The target is a YjcQ family protein from Faecalibaculum rodentium: MSKTDLHVIVYKLLRYVYEFNRHGILPDLMNAHDLVPVPERYFNQAVRELSYGGFVRWTFLPCMEITLKGDEFLTENRQMQKARDFLGIEFEARLSGLFIQ

The starting binder is a 117-residue nanobody, numbered sequentially rather than by an antibody scheme: EVQLVESGGGLVQTGGSLRLSCTASGSLLNFFPIGWYRQVPGTQYELVAGIDIHDNIDYEDSVKGRFTISRDNAKNTLYLQMNSLKPEDTGMYYCAGLDAETVKDSWGQGTQVTVSS

Predicted structure:
Amino acid sequence: MSKTDLHVIVYKLLRYVYEFNRHGILPDLMNAHDLVPVPERYFNQAVRELSYGGFVRWTFLPCMEITLKGDEFLTENRQMQKARDFLGIEFEARLSGLFIQ
Amino acid sequence: EVQLVESGGGLVQTGGSLRLSCTASGSLLNFFPIGWYRQVPGTQYELVAGIDIHDNIDYEDSVKGRFTISRDNAKNTLYLQMNSLKPEDTGMYYCAGLDAETVKDSWGQGTQVTVSS
Repeated sequence: MSKTDLHVIVYKLLRYVYEFNRHGILPDLMNAHDLVPVPERYFNQAVRELSYGGFVRWTFLPCMEITLKGDEFLTENRQMQKARDFLGIEFEARLSGLFIQ
Repeated sequence: EVQLVESGGGLVQTGGSLRLSCTASGSLLNFFPIGWYRQVPGTQYELVAGIDIHDNIDYEDSVKGRFTISRDNAKNTLYLQMNSLKPEDTGMYYCAGLDAETVKDSWGQGTQVTVSS
């Protein structure tokens, strides 16, 4: 896997939505660019995959919520598990850091 | 880019009805959500009603039961049926959505709705 692999980008974005939702927040995915520093076309393709796949739903424009299908995909899908292992503890620390006050 | 054009605004008395239309220059399915927003000049935009590509619908609490969002994908047109209008519904109404190709907001020019007491 690489940082521009579509599964890795989808994993990062879906984790971003999941973690914000756990904190009671509906995130704007455009604010995830620092977490997912990839060319715009890769970022946008991952957003399309999340939306068309039904893994997220759009609530108030441009905010998002993870679906039950998205939650199951994040935790049970083999490619999501591989993406998690590829990114390792550094990604976990960066993501956790978004919620430290 | 898909363009959005609103129509159907106007002056109406309290308790009256209006139907807003938003015509897209391409498919409405190009939008992850699309919806209606309103603004009194100098204030923040507020969501009135929205619909996503999976037909999930959200309404602002103050309009629920009075307003109905719908779409005709064959005509690429989004509608807002506004019933039991109140003076506080006065504002500029915008059709807006997130363009699936660019993943950026697309906004119409707005249509004025004025509800007199």

The site spans a helical surface of the target, including N44, V47, R48, S51 and Y52, and a loop carrying W58 and L61. Binder F32, I53 and V103 lie against the helical part, where the backbone of binder A100 and E101 hydrogen-bonds to target R48. Binder P33, L98 and the framework residues Y37 and L47 cover the loop, and binder D58 forms a salt bridge with target R57. All structures and binding outcomes here are computed, not measured.

## Mutant 1: G97I

Against the target, the G97I form is predicted to perform far worse than the starting design. Binder G97, in CDR3, only grazes target L61, and with isoleucine there the binder has no reliable placement. A branched side chain may need more room than this position offers.

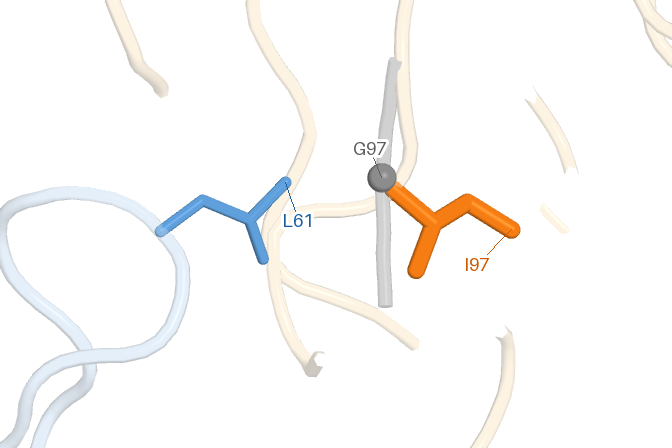
G97I near target L61, with the mutant laid onto the earlier pose, the old side chain in gray, the new in orange and the target in blue. Here and below, any dashes link polar atoms that lie close in one sampled model; some don't hold up in repeat predictions, and the text doesn't count them.

## Mutant 2: F32W

Predicted binding by the F32W mutant resembles that of the starting design, so F32 stays. This CDR1 phenylalanine rests against target R48, S51, Y52 and W58. Tryptophan keeps the R48 contact and makes a backbone hydrogen bond to target S51, while binder Y37 and L47 leave target F60. Either aromatic ring seems acceptable.

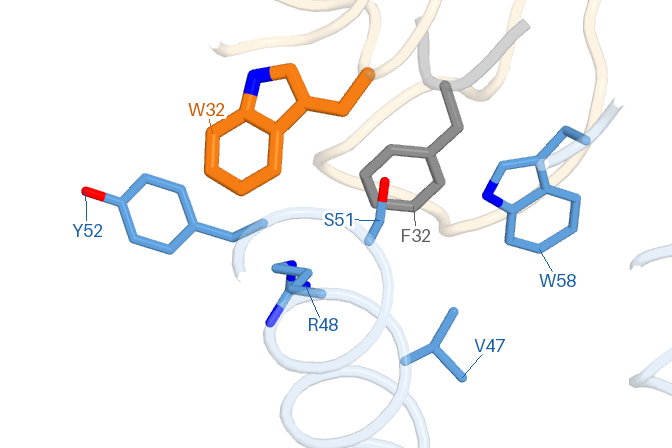
F32W with target R48, S51, Y52 and W58.

## Mutant 3: T102I

T102I is expected to leave binding on par with the starting design and is not kept. In CDR3, threonine brushes target E40 and N44, and isoleucine only N44. The added hydrophobic surface apparently finds little to cover.

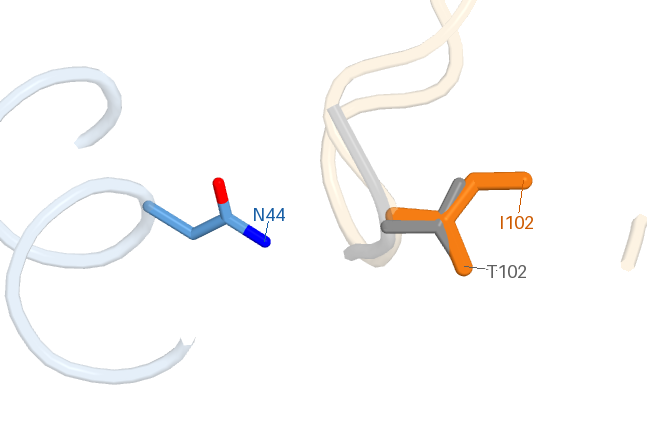
T102I beside target N44.

## Mutant 4: V103N

The V103N form is predicted to perform far worse than the starting design. The CDR3 valine nestles against target M30, N44 and V47, whereas the mutant yields no dependable complex. Asparagine probably brings a polar amide into a largely nonpolar patch that cannot repay the cost of shedding its water.

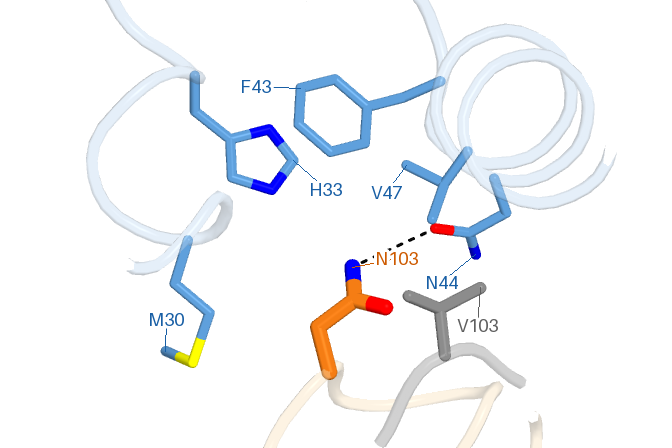
V103N with target M30, H33, F43, N44 and V47.

## Mutant 5: L98F

Modelled binding by the L98F mutant falls far behind that of the starting design. Leucine in CDR3 fits against target W58 and L61, and with phenylalanine the binding arrangement becomes uncertain. Both are hydrophobic, so the size or shape of the rigid ring is the likely problem.

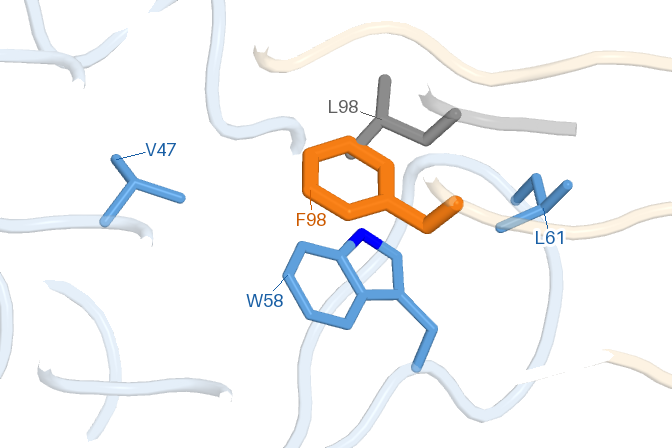
L98F with target V47, W58 and L61.

## Mutant 6: T102L

T102L is expected to make the binder far inferior to the starting design. Threonine only skims target E40 and N44, yet the mutant cannot be placed with confidence. The contacts do not explain this. Since isoleucine is tolerated, branching at the beta carbon, which leucine lacks, may help shape CDR3.

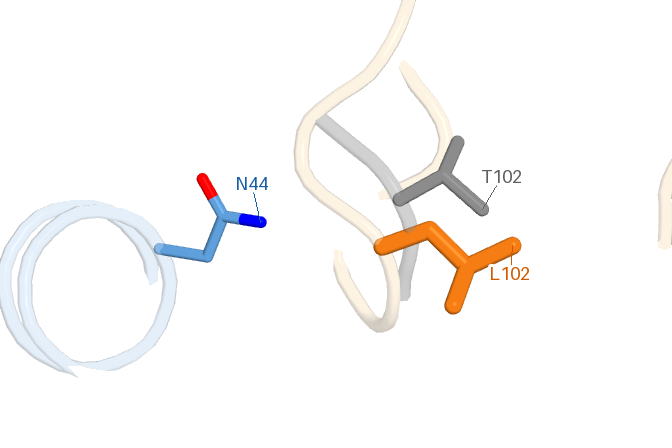
T102L beside target N44.

## Mutant 7: D58Q

The D58Q form is predicted to perform worse than the starting design. The CDR2 salt bridge to target R57 dwindles to a light touch. Binder Y37 and L47 lose their hold on the target's F60–L61 stretch, although binder Y45 reaches target F60 and the backbone of binder E101 bonds to target N44. Losing the charge pair plausibly shifts the binder into a poorer fit.

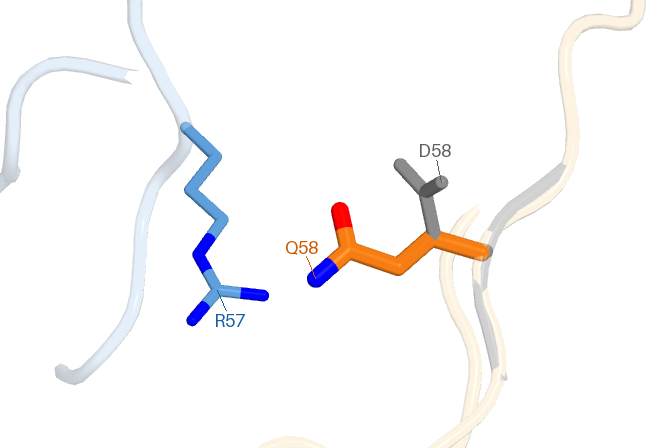
D58Q near target R57, with the old binder laid onto the new pose.

## Mutant 8: G97Y

Computed binding by the G97Y mutant trails that of the starting design. Glycine's faint contact with target L61 gives way to a complex with no trustworthy orientation. Crowding is again plausible, but size alone does not explain why tyrosine costs less than isoleucine.

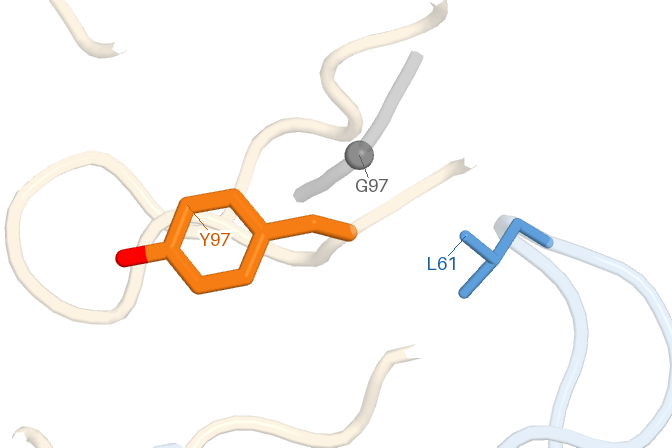
G97Y beside target L61.

## Mutant 9: P33R

P33R is expected to make the binder far superior to the starting design, and this mutant becomes the best design so far. Proline in CDR1 lies on target W58 and L61. Arginine lies along target W58 and T59 and hydrogen-bonds to the W58 backbone, which proline cannot do. That may outweigh repulsion from nearby target R57.

Elsewhere, binder Y37 moves its hydrogen bond from the backbone of target L61 to that of T59, binder Y37 and L47 release target F60, and binder V103 gains target L29.

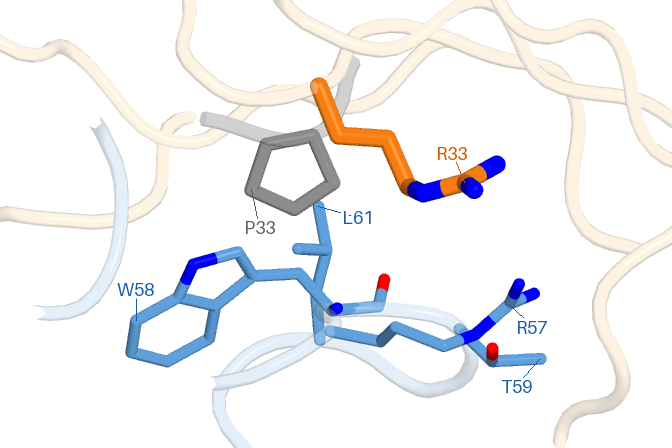
P33R with target R57, W58, T59 and L61.

## Mutant 10: F32S

The F32S form is predicted to perform far worse than the best design so far. Phenylalanine covers target R48, S51 and Y52, while serine leaves the binder without a convincing bound position. Given that tryptophan is tolerated, this helical surface seems to need a broad side chain.

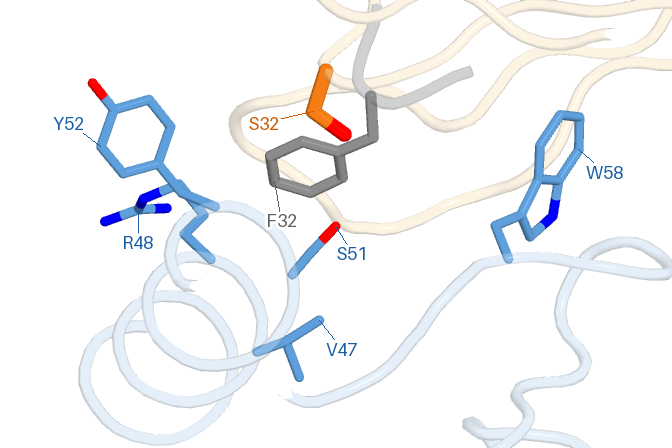
F32S with target R48, S51, Y52 and W58.

## Mutant 11: R33Y

Predicted binding by the R33Y mutant surpasses that of the best design so far, and Y33 is carried forward. Tyrosine gives up arginine's hydrogen bond to the target backbone but stays against target W58 and T59. The gain may come from keeping that packing without a positive charge beside target R57.

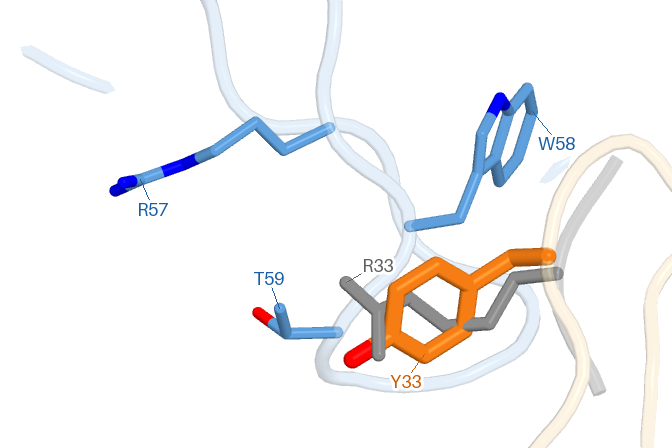
R33Y with target R57, W58 and T59.

## Mutant 12: D105L

D105L is expected to leave binding level with the best design so far and is not kept. Both side chains at this CDR3 position lean on target P62, suggesting that charge matters little here. Other contacts are traded: binder F32 gains target W58 and binder Y33 gains target P62, but binder L47 leaves target T59 and binder H54 loses its hydrogen bond to target Y52.

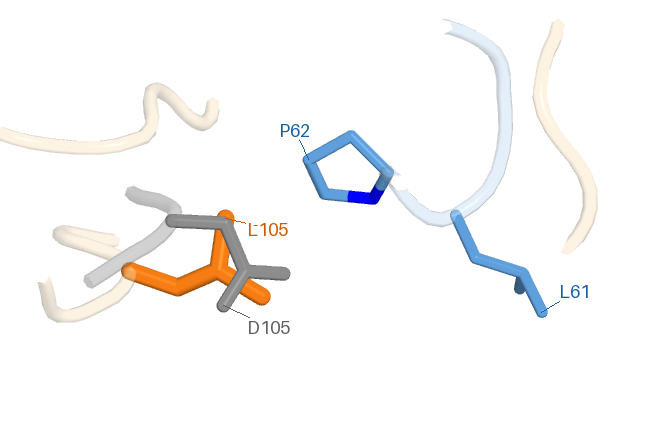
D105L with target L61 and P62.

## Mutant 13: Y33F

The Y33F form is predicted to perform worse than the best design so far. Without its hydroxyl, the ring keeps target W58 but loses T59, and binder Y37 switches its hydrogen bond from the target's T59 backbone to that of W58. The hydroxyl seems to help seat the loop, though it shows no hydrogen bond of its own to the target.

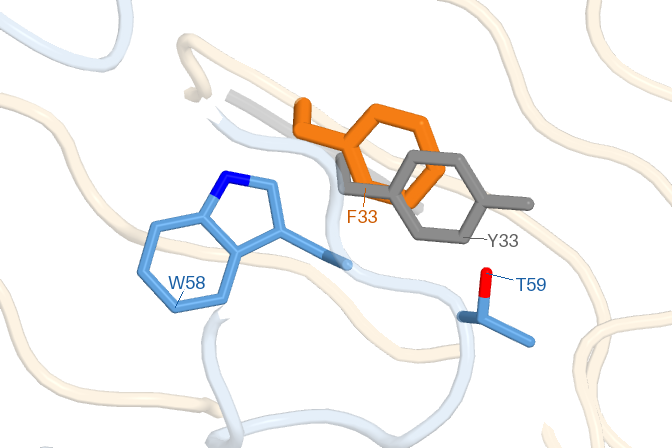
Y33F with target W58 and T59.

## Mutant 14: D58E

Modelled binding by the D58E mutant trails that of the best design so far. In this background binder D58 merely brushes target T59. Glutamate makes no lasting contact, and binder Y33 also slips off target T59. With the charge unchanged, the extra length may be disturbing neighboring packing.

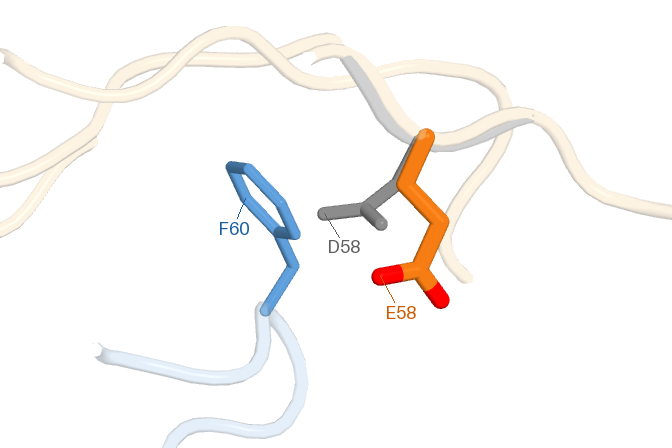
D58E near target F60, with the old binder laid onto the new pose.

## Mutant 15: Y33Q

Y33Q is expected to make the binder inferior to the best design so far. Glutamine retains target W58 but not T59, and binder Y37 loses its bond to the T59 backbone. A restored salt bridge from binder D58 to target R57 and a new bond from binder H54 to target S51 do not compensate. Like Y33F, this points to the value of reaching T59.

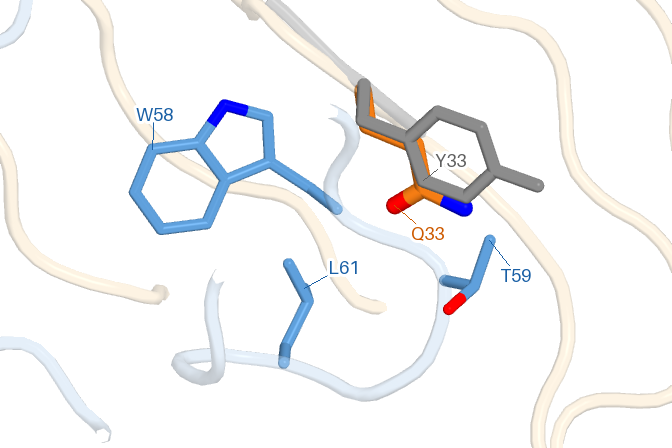
Y33Q with target W58, T59 and L61.

## Mutant 16: H54N

The H54N form is predicted to perform on a par with the best design so far, so H54 stays. This CDR2 histidine hydrogen-bonds to the backbone of target Y52, whereas asparagine has no persistent target contact. That bond appears dispensable.

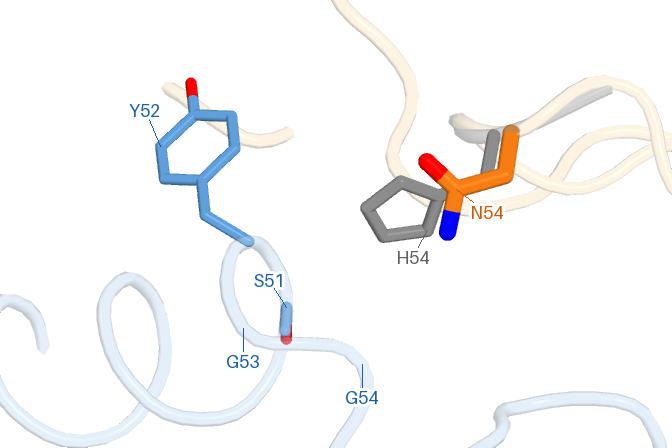
H54N with target S51, Y52, G53 and G54.

## Mutant 17: H54L

Computed binding by the H54L mutant falls far short of that of the best design so far. Leucine loses the bond to target Y52 and only grazes target G54. Binder Y37 and L47 leave target T59, though new contacts appear, including a salt bridge from binder D52 to target R57. Since asparagine loses the Y52 bond harmlessly, the likelier cause is a nonpolar group beside polar backbone, or the accompanying rearrangement.

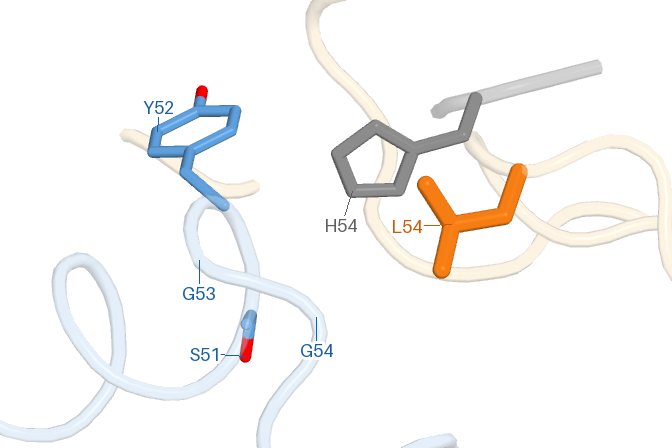
H54L with target S51, Y52, G53 and G54.

## Mutant 18: G97A

G97A is expected to make the binder superior to the best design so far and is carried forward. Alanine, like glycine, hardly meets target L61. However, binder Y33 and L98 now settle onto that leucine and the backbone of binder T102 bonds to target N44, while binder V103 leaves target R48. A methyl group may steady CDR3 where isoleucine and tyrosine are too bulky.

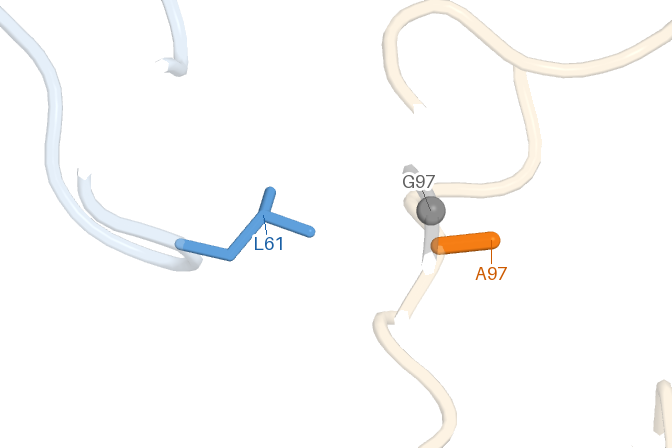
G97A beside target L61.

## Mutant 19: K104L

The K104L form is predicted to perform about as well as the best design so far, so K104 stays. The CDR3 lysine forms a salt bridge with target E40, while leucine finds no steady partner. The bridge seems to add little, as is common for charge pairs exposed to water.

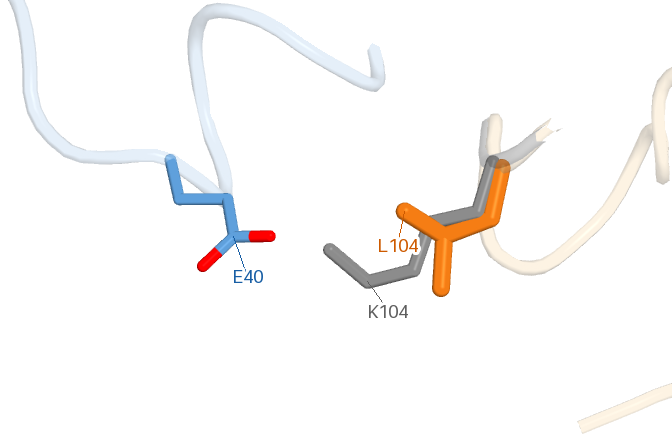
K104L beside target E40.

## The resulting design

The best design overall carries P33Y/G97A and is predicted to bind far better than the start, with a confidently modelled interface.

Its sequence is: EVQLVESGGGLVQTGGSLRLSCTASGSLLNFFYIGWYRQVPGTQYELVAGIDIHDNIDYEDSVKGRFTISRDNAKNTLYLQMNSLKPEDTGMYYCAALDAETVKDSWGQGTQVTVSS

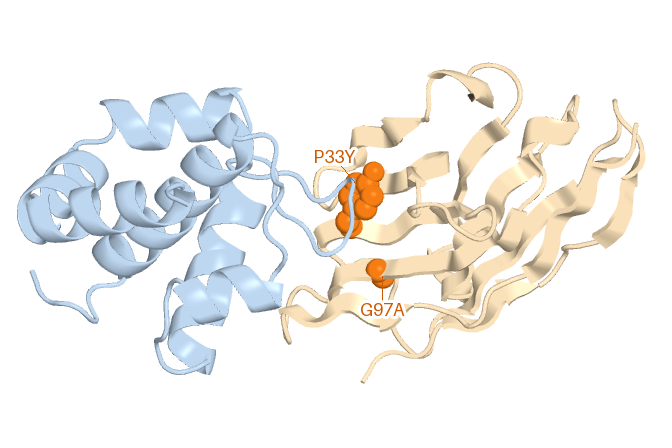
The whole final complex, with the target in pale blue, the binder in pale orange and the P33Y/G97A side chains as orange spheres.

## What this target wants

On the target's helical surface, the predictions favor an aromatic residue at binder position 32, over target R48, S51 and Y52, and a compact hydrophobic one at 103, against target L29, N44 and V47. The CDR3 backbone adds hydrogen bonds to target N44 and R48.

At the target loop, they favor tyrosine at binder position 33, spanning target W58, T59 and L61, with leucine at 98 and alanine at 97. Binder Y37 and L47 support this by contacting target T59. Elsewhere on the binder, they favor a polar residue at 54, aspartate at 58 and a beta-branched residue at 102, while either 104 or 105 tolerates leucine without gain.

The predictions argue against bulky side chains at binder position 97, phenylalanine at 98, small polar residues at 32 or 103, leucine at 54 or 102, and replacements at 33 that give up target T59.